# Substitutions in an antibody Fv against ZapA

The target was the cell division protein ZapA from Gammaproteobacteria.

Target sequence: MEAITVQILGREYKLRCRPEEQSRLVAAAHRLDAEMRAVRAAGMTSSSDRIAIVAALNLIYELMQLQAQHLELQSRISQRIAKLNALVDEALTQRSSS

Starting Fv, with the heavy chain (HC) and light chain (LC) each numbered sequentially: VH: EVQLQQSGAELVKPGASVKLSCKASGYDITRLDIYWVKQRPGQGPEWIGEISGYNGKAKFNEKFKSKATLTVDKSSSTAYIQLSSLTSEDSAVYYCSSDDPRRLVPTPFAYWGQGTTLTVSS VL: DVVMTQTPKFLLVSAGDRVTITCKASQSVDNAVAWYQQKPGQSPKLLIYYASTRHTGVPDRFTGSGYGTDFTFTISAVQAEDLAVYFCQQIYTDSLTFGGGTKLEIK

A model of the two together, with the target as the first chain:
């Protein structure tokens, strides 16, 4: 573990991090900072705790949308594989009867 | 889930060296930081040091810098601690422990091996 | 090094009792405190990290709180299987210091 400092809403946080994941932690902190700044700018709440909760909910909503898109893509791939298998089976049956 | 399987009990003479092992499964050791802990009977644990399974870099508690050497063998997914110049003060249970590789900000000491008993006796 | 002073050293209680264990750090460690359970003959088990977050699979009766130097671990209703030694640990500095432990026994 290595210590790294990130800045979120103007505050510094000293966090421990695996050496190979330092750039990911910095990127995650930057993304969280951006979301929290957007929530603050929208004026929905003045409390830092409430800003963090709303930012987390917004990020989780985005995650849920990405998960839904992933499941749809997997379903489309499975349907295409099933179609390909059916075409192969059909071709093999036609070769046998011909 | 990380699982850590440690080597068996050791009985050694003073002045000798010993090498204890900790095999990681569930996740490859290259995804883990491995911690080593000493615990004497009736006492709290003491942190000895840690080693990254990714790059092999180690950090030590100052108290143990001259006593312990930490290594990782990536091919066998195994971490090792070597203890040198053994005395009766080195008789203890030695634990390996790992972080939770599923967390970006890790929780150290999330998973523990079963421990290895080291007895140093003449 | 940060010293973690854990109190009490020993508790004898009845099933159903509320147990409170404290740790005081010799300097501020923010919220970077963990709590472990070690049952007889077993390795330690992580219960709480970052002062108040329960590790996966840890029952709700185990709670933690604190910030800075004063930390509290509570078992809301002790069960017979909770017989163990409990340790705090600071994970703020590189010294990763443990407390001396609290032995909990059930009548």

All structures and binding effects described here were computed rather than measured.

## Step 1: HC R103A, LC T93D and LC S95P

Predicted affinity was lower with HC R103A, LC T93D and LC S95P than for the starting design, which remained the current lead. HC R103, in CDR-H3, had hydrogen bonded to target R18 through its backbone. In CDR-L3, LC T93 had only grazed target R16, and LC S95 had made no lasting contact. The variant could not be placed reliably, leaving the cause unclear.

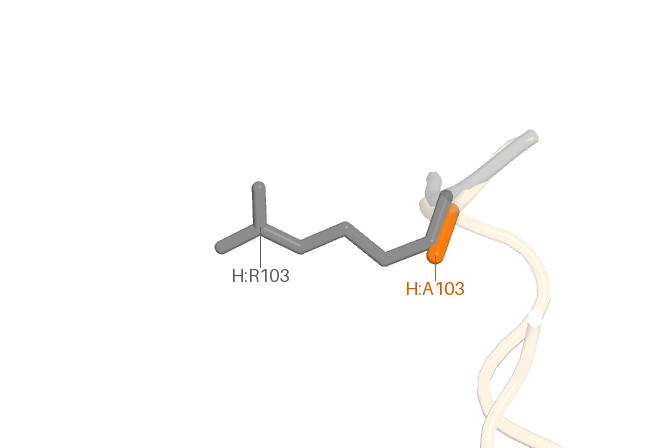
HC R103A, with the old side chain gray and the new one orange; target residues appear blue in close-ups, but none is near enough here. Dashes in these pictures mark polar contacts in a single prediction; the text counts only contacts that most of the models share.

## Step 2: HC Y35F, LC D94L and LC L96Q

The calculation strongly disfavored HC Y35F with LC D94L and LC L96Q. HC Y35 and LC L96 had merely brushed target M1 and R16, respectively, whereas LC D94 had formed a salt bridge with that arginine. No dependable model emerged, but leucine cannot supply a negative charge, making the lost bridge a plausible cause.

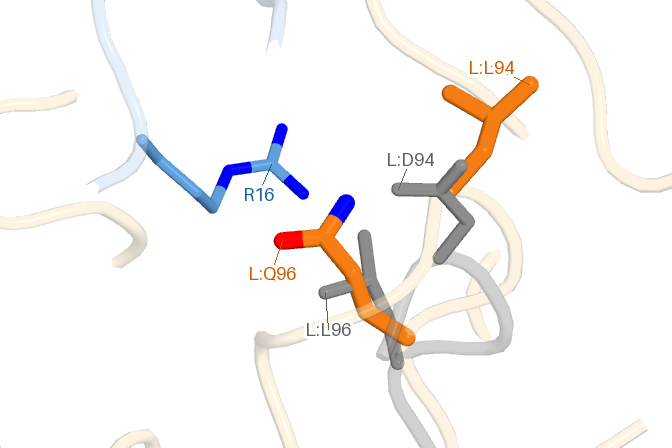
LC D94L and LC L96Q with target R16.

## Step 3: HC R31G and HC P101L

With HC R31G and HC P101L, predicted affinity fell sharply. Both original residues had lain at the fringe of target R18, and the variant's binding mode was uncertain. Such light contacts did not explain the loss. Adding a glycine and removing a proline may have loosened CDR-H1 and CDR-H3.

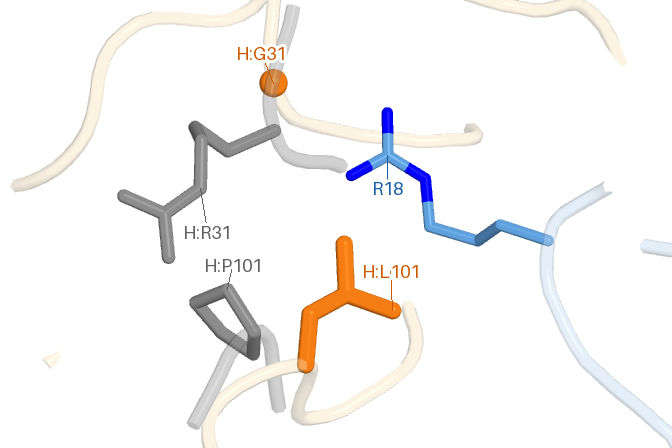
HC P101L and HC R31G with target R18.

## Step 4: HC D33F and HC R103Q

The variant carrying HC D33F and HC R103Q was predicted to bind much more weakly. HC D33, in CDR-H1, had rested against target M1 and hydrogen bonded to its backbone, while HC R103 had bonded to target R18. No trustworthy complex was obtained. A phenyl ring may have been too bulky beside the methionine, though the glutamine could also have contributed.

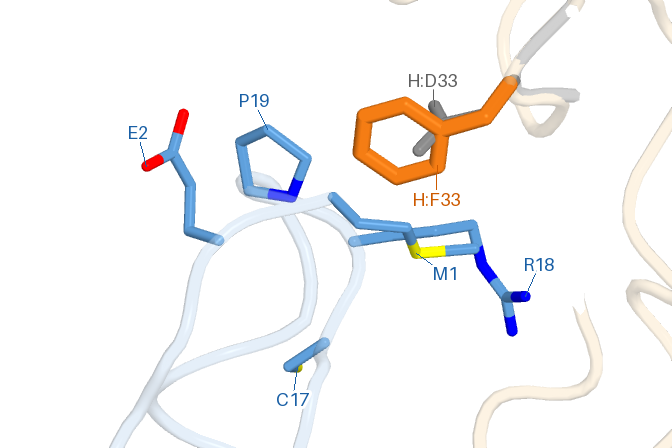
HC D33F, overlaid on the earlier design's pose, with target M1, E2, C17, R18 and P19.

## Step 5: HC E50N and HC Y54K

HC E50N and HC Y54K, both in CDR-H2, were expected to hurt considerably. HC E50 had linked the backbone of target M1 to target R16 through a hydrogen bond and a salt bridge, and HC Y54 had lain against target E20. The new arrangement was unresolved. Losing the acid, the aromatic surface or both may have been responsible.

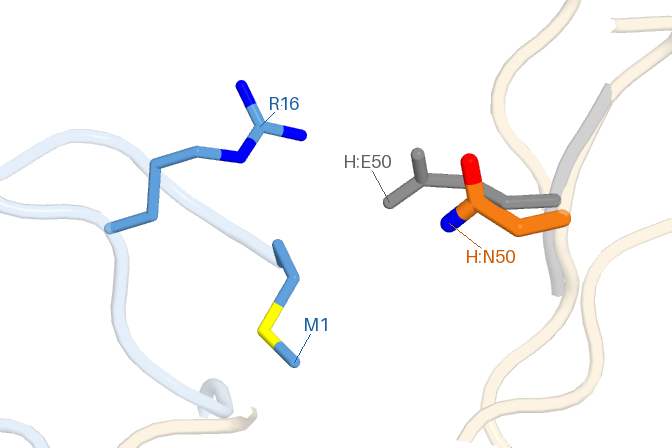
HC E50N, overlaid on the earlier design's pose, with target M1 and R16.

## Step 6: HC Y35F and LC T93D

Predicted affinity rose with HC Y35F and LC T93D, and this variant became the current lead. Without its hydroxyl, the ring at HC 35 went from grazing target M1 to packing against it, a natural match for methionine's nonpolar side chain. LC D93 only skimmed target K14 and R16, although its charge complemented theirs.

Target R18 also gained packing from HC D99 and a hydrogen bond from the backbone of HC P101, while HC D33 came near the like-charged target E20. Both substitutions had appeared in disfavored combinations earlier, a reminder that a group's result does not describe each member.

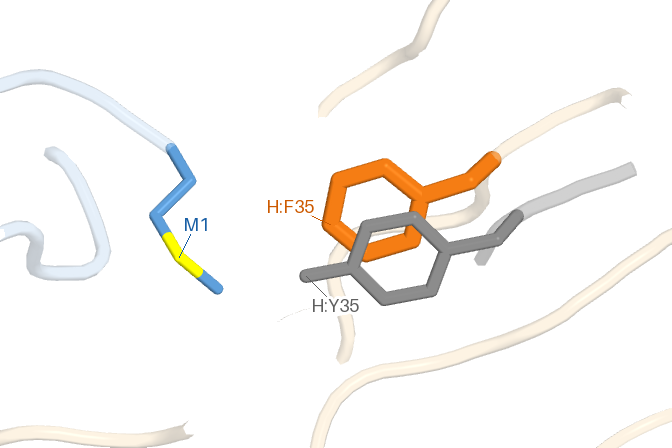
HC Y35F with target M1.

## Step 7: HC Y54H and HC R103M

Combining HC Y54H with HC R103M gave a far lower predicted affinity than the current lead's. The tyrosine had leaned on target E20, and the arginine's backbone had bonded to target R18. The variant had no credible placement. Methionine retains that backbone, so any harm at HC 103 may have been indirect, perhaps through loop shape.

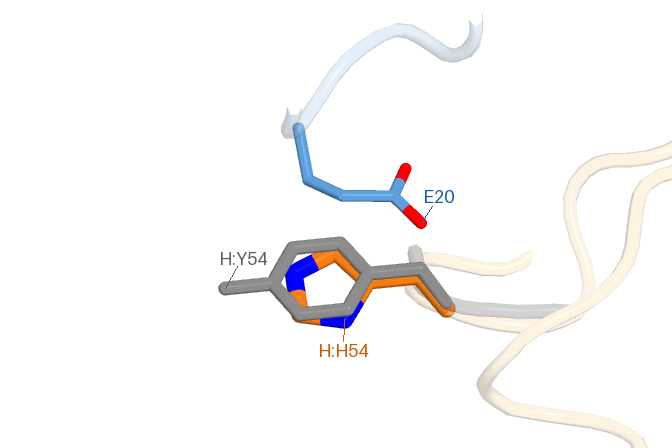
HC Y54H, overlaid on the earlier design's pose, with target E20.

## Step 8: HC R31I and HC V105Y

HC R31I and HC V105Y were heavily disfavored by the calculation. HC R31 had been marginal to target R18, but HC V105 had made a hydrophobic contact with target L15. The modelled complex was too uncertain to interpret, though tyrosine may have overfilled a space suited to valine.

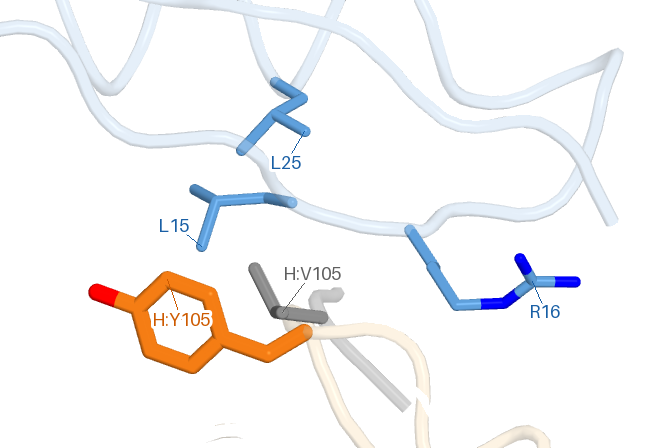
HC V105Y, overlaid on the earlier design's pose, with target L15, R16 and L25.

## Step 9: HC D99Y and LC Y92H

Predicted affinity dropped steeply with HC D99Y and LC Y92H. Tyrosine at HC 99 kept the contact with target M1 but lost aspartate's packing and salt bridge with target R18. The backbones of HC D100, P101 and R103 also released that arginine. HC R31 gained a backbone hydrogen bond to it, but brought a positive charge close.

Meanwhile, LC H92 only brushed target K14, against which the tyrosine had packed. The wider losses suggested that HC D99 helped hold target R18 within CDR-H3.

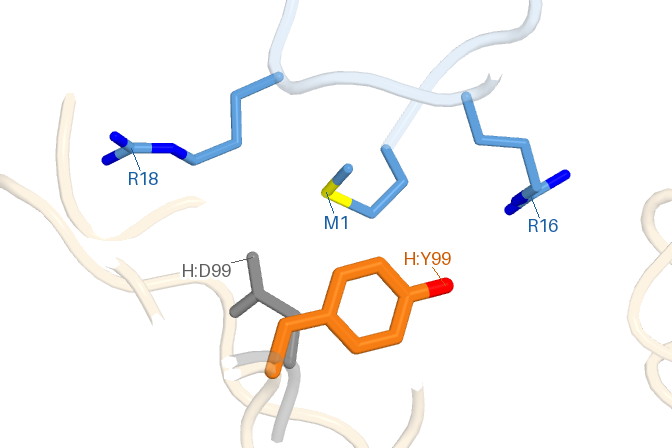
HC D99Y with target M1, R16 and R18.

## Step 10: HC S52V, HC Y54D and LC L96D

Together, HC S52V, HC Y54D and LC L96D were expected to hurt binding. HC V52 packed against target P19, which serine had scarcely reached. LC D96 turned a glancing contact with target R16 into a salt bridge. That arginine also gained a bond from the LC I91 backbone and no longer lay near the positive HC K59.

However, HC D54 replaced aromatic packing on target E20 with a nearby like charge, and HC P101 lost its bond to target R18. These costs apparently outweighed the gains.

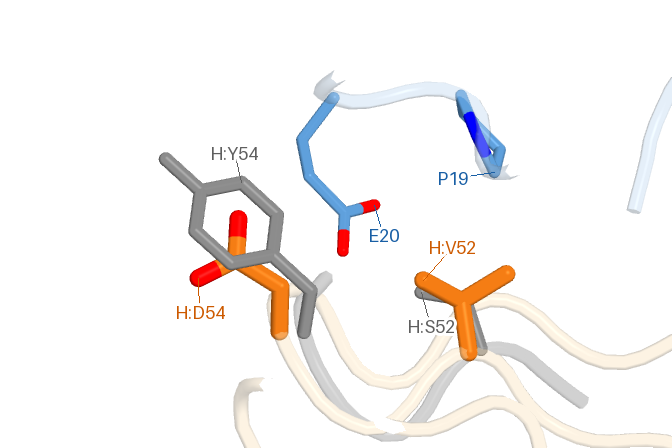
HC S52V and HC Y54D with target P19 and E20.

## Step 11: HC D28T, HC P106F and LC I91L

The design with HC D28T, HC P106F and LC I91L was predicted to bind more tightly and became the current lead. Proline at HC 106 had packed against target M1. Phenylalanine reached target R16 as well and formed a backbone-to-backbone hydrogen bond with it, plausibly using the amide hydrogen that proline lacks.

The backbones of LC L91 and LC Y92 also bonded to target R16, and HC S52 settled against target P19. HC 28 made no stable contact before or after. The combination came out ahead despite losing the HC E50 bridge to target R16 and the HC P108 packing on target M1.

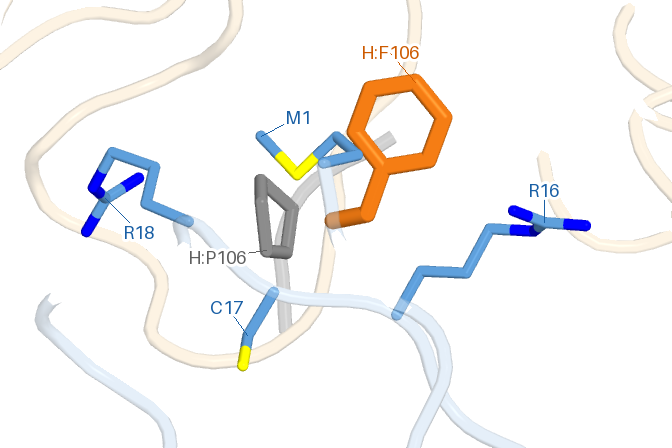
HC P106F with target M1, R16, C17 and R18.

## Step 12: HC F35Y, LC L91Q and LC Y92Q

Predicted affinity was much lower after HC F35Y, LC L91Q and LC Y92Q, and no reliable complex was found. The reversion returned a hydroxyl to the ring that had packed against target M1. Both LC residues had bonded to target R16 through their backbones, which their side chains may have helped position.

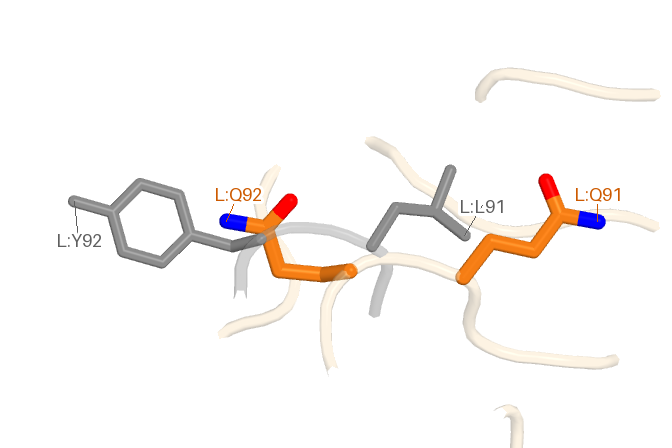
LC Y92Q and LC L91Q, with no target residue near enough to draw.

## Step 13: HC Y54T, HC V105W and LC L91Q

The calculation weighed heavily against HC Y54T, HC V105W and LC L91Q. The original residues had contacted target E20, L15 and R16, respectively, and the variant's position was uncertain. As in step 8, a large aromatic at HC 105 may have caused crowding, but neither step tested it alone.

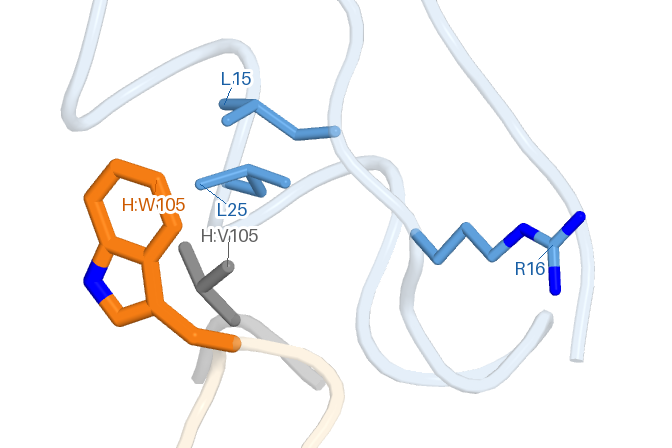
HC V105W with target L15, R16 and L25.

## Step 14: HC F35T, HC D100N and LC L91E

Much weaker binding was predicted for HC F35T, HC D100N and LC L91E. Threonine, probably too short, lost the ring's contact with target M1. HC N100 preserved the backbone bond to target R18. Despite its complementary charge, LC E91 only grazed target R16, and the backbone bonds from LC 91 and 92 to that arginine disappeared. HC S52 also stopped packing against target P19.

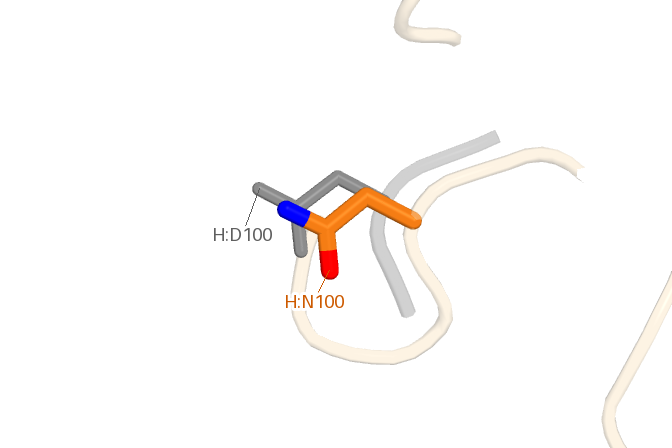
HC D100N, with no target residue near enough to draw.

## Step 15: HC E50D, HC S52L and HC L104Q

HC E50D, HC S52L and HC L104Q were expected to hurt badly. HC E50 had bonded to the target M1 backbone, HC S52 had adjoined target P19, and HC L104 had nestled against the helical target residues E21, R24 and L25. With no convincing model, a shortened acid, a bulkier residue at HC 52 and a polar replacement for leucine all remained possible causes.

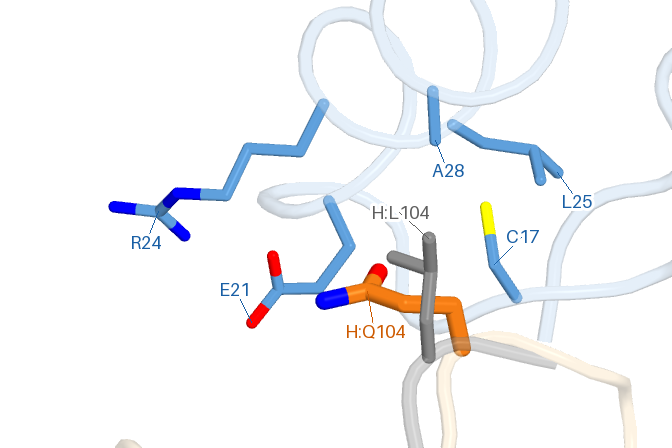
HC L104Q, overlaid on the earlier design's pose, with target C17, E21, R24, L25 and A28.

## Step 16: HC F35H and HC E50K

A large fall in predicted affinity followed HC F35H and HC E50K. Both positions had engaged target M1, one by packing and the other by hydrogen bonding. The variant could not be positioned with confidence. A more polar ring and a reversed charge probably suited this methionine and the nearby target R16 poorly.

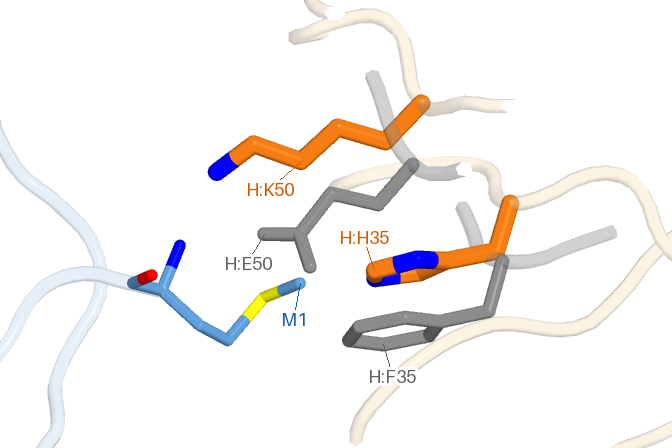
HC E50K and HC F35H with target M1.

## Step 17: HC T30S, HC K59R and HC D100N

Predicted affinity fell with HC T30S, HC K59R and HC D100N. HC 30 still skimmed target E20, and HC 100 kept its backbone bond to target R18. HC R59, however, lost lysine's hydrogen bond to the target M1 backbone and its salt bridge with target E2, and sat near the positive target R16. The contacts of HC S52 with target P19 and HC P101 with target R18 also vanished. Conserving charge apparently did not conserve fit.

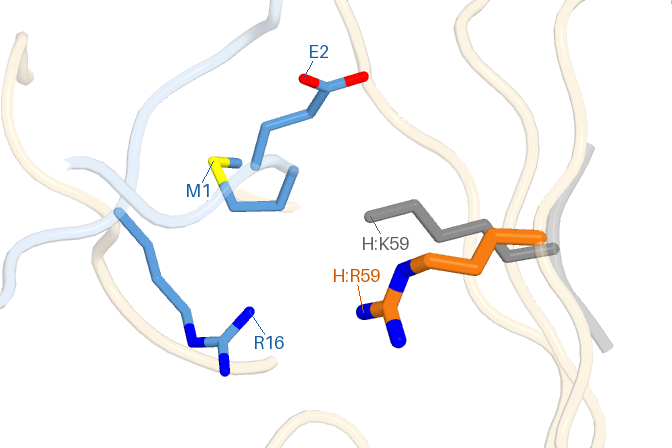
HC K59R with target M1, E2 and R16.

## Step 18: HC D33V, HC P108G and LC N31S

The calculation favored HC D33V, HC P108G and LC N31S, and this variant became the current lead. HC V33 kept packing against target M1, while giving up aspartate's hydrogen bond to it and the contact with target R18. It also removed a negative charge near target E20, which may have repaid those losses. HC 108 and LC 31 had no persistent target contact before or after, although indirect effects could not be excluded.

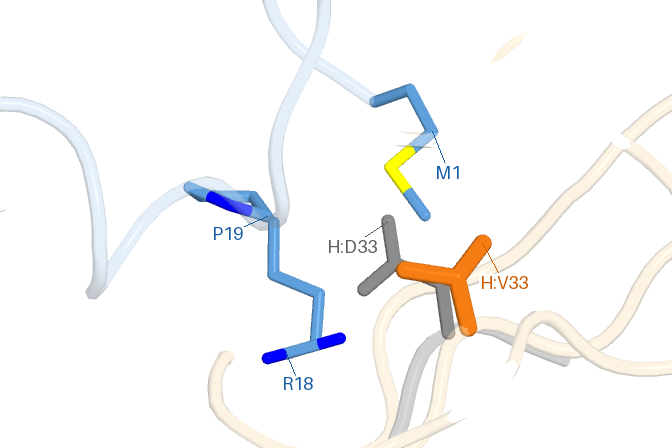
HC D33V with target M1, R18 and P19.

## The final design

The step 18 design was the best overall, predicted to bind far more tightly than the start, with moderate confidence in its modelled interface. It carried HC D28T, D33V, Y35F, P106F and P108G, plus LC N31S, I91L and T93D.

Final sequences: VH: EVQLQQSGAELVKPGASVKLSCKASGYTITRLVIFWVKQRPGQGPEWIGEISGYNGKAKFNEKFKSKATLTVDKSSSTAYIQLSSLTSEDSAVYYCSSDDPRRLVFTGFAYWGQGTTLTVSS VL: DVVMTQTPKFLLVSAGDRVTITCKASQSVDSAVAWYQQKPGQSPKLLIYYASTRHTGVPDRFTGSGYGTDFTFTISAVQAEDLAVYFCQQLYDDSLTFGGGTKLEIK

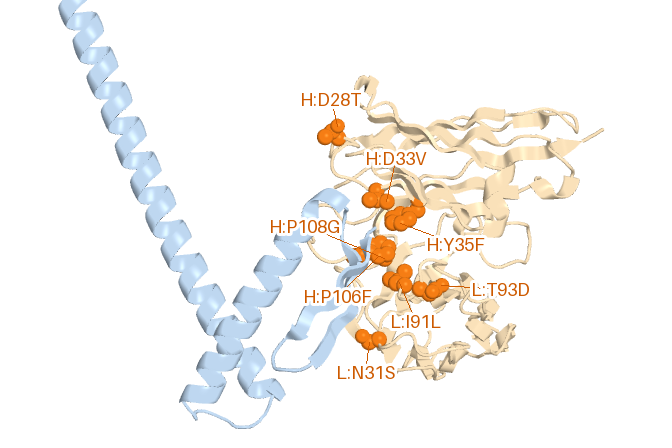
The final complex, with the target pale blue, the binder pale orange and side chains that differ from the start shown as orange spheres.

## What ZapA wants from a binder

The predictions favored nonpolar side chains around target M1, from HC V33, F35 and F106, with HC E50 and K59 bonding to its backbone and the lysine also pairing with target E2. Each central target arginine took an aspartate and backbone hydrogen bonds. For target R18, these came from HC D99 and the backbones of HC 100, 101 and 103. For target R16, they came from LC D94 and the backbones of HC 106, LC 91 and LC 92.

Around this core, the favored design placed compact hydrophobic residues, HC L104 and V105, against the target helix and target L15. It kept tyrosines, HC Y54 and LC Y92, against target E20 and K14.

Since substitutions always came in groups, the cautions are inferences. The predictions argued against polar residues at HC 35, large aromatics at HC 33 or 105, and acids near target E20. They also disfavored combinations that removed either arginine's aspartate partner or replaced HC E50, Y54, K59 or R103, even with a similar residue.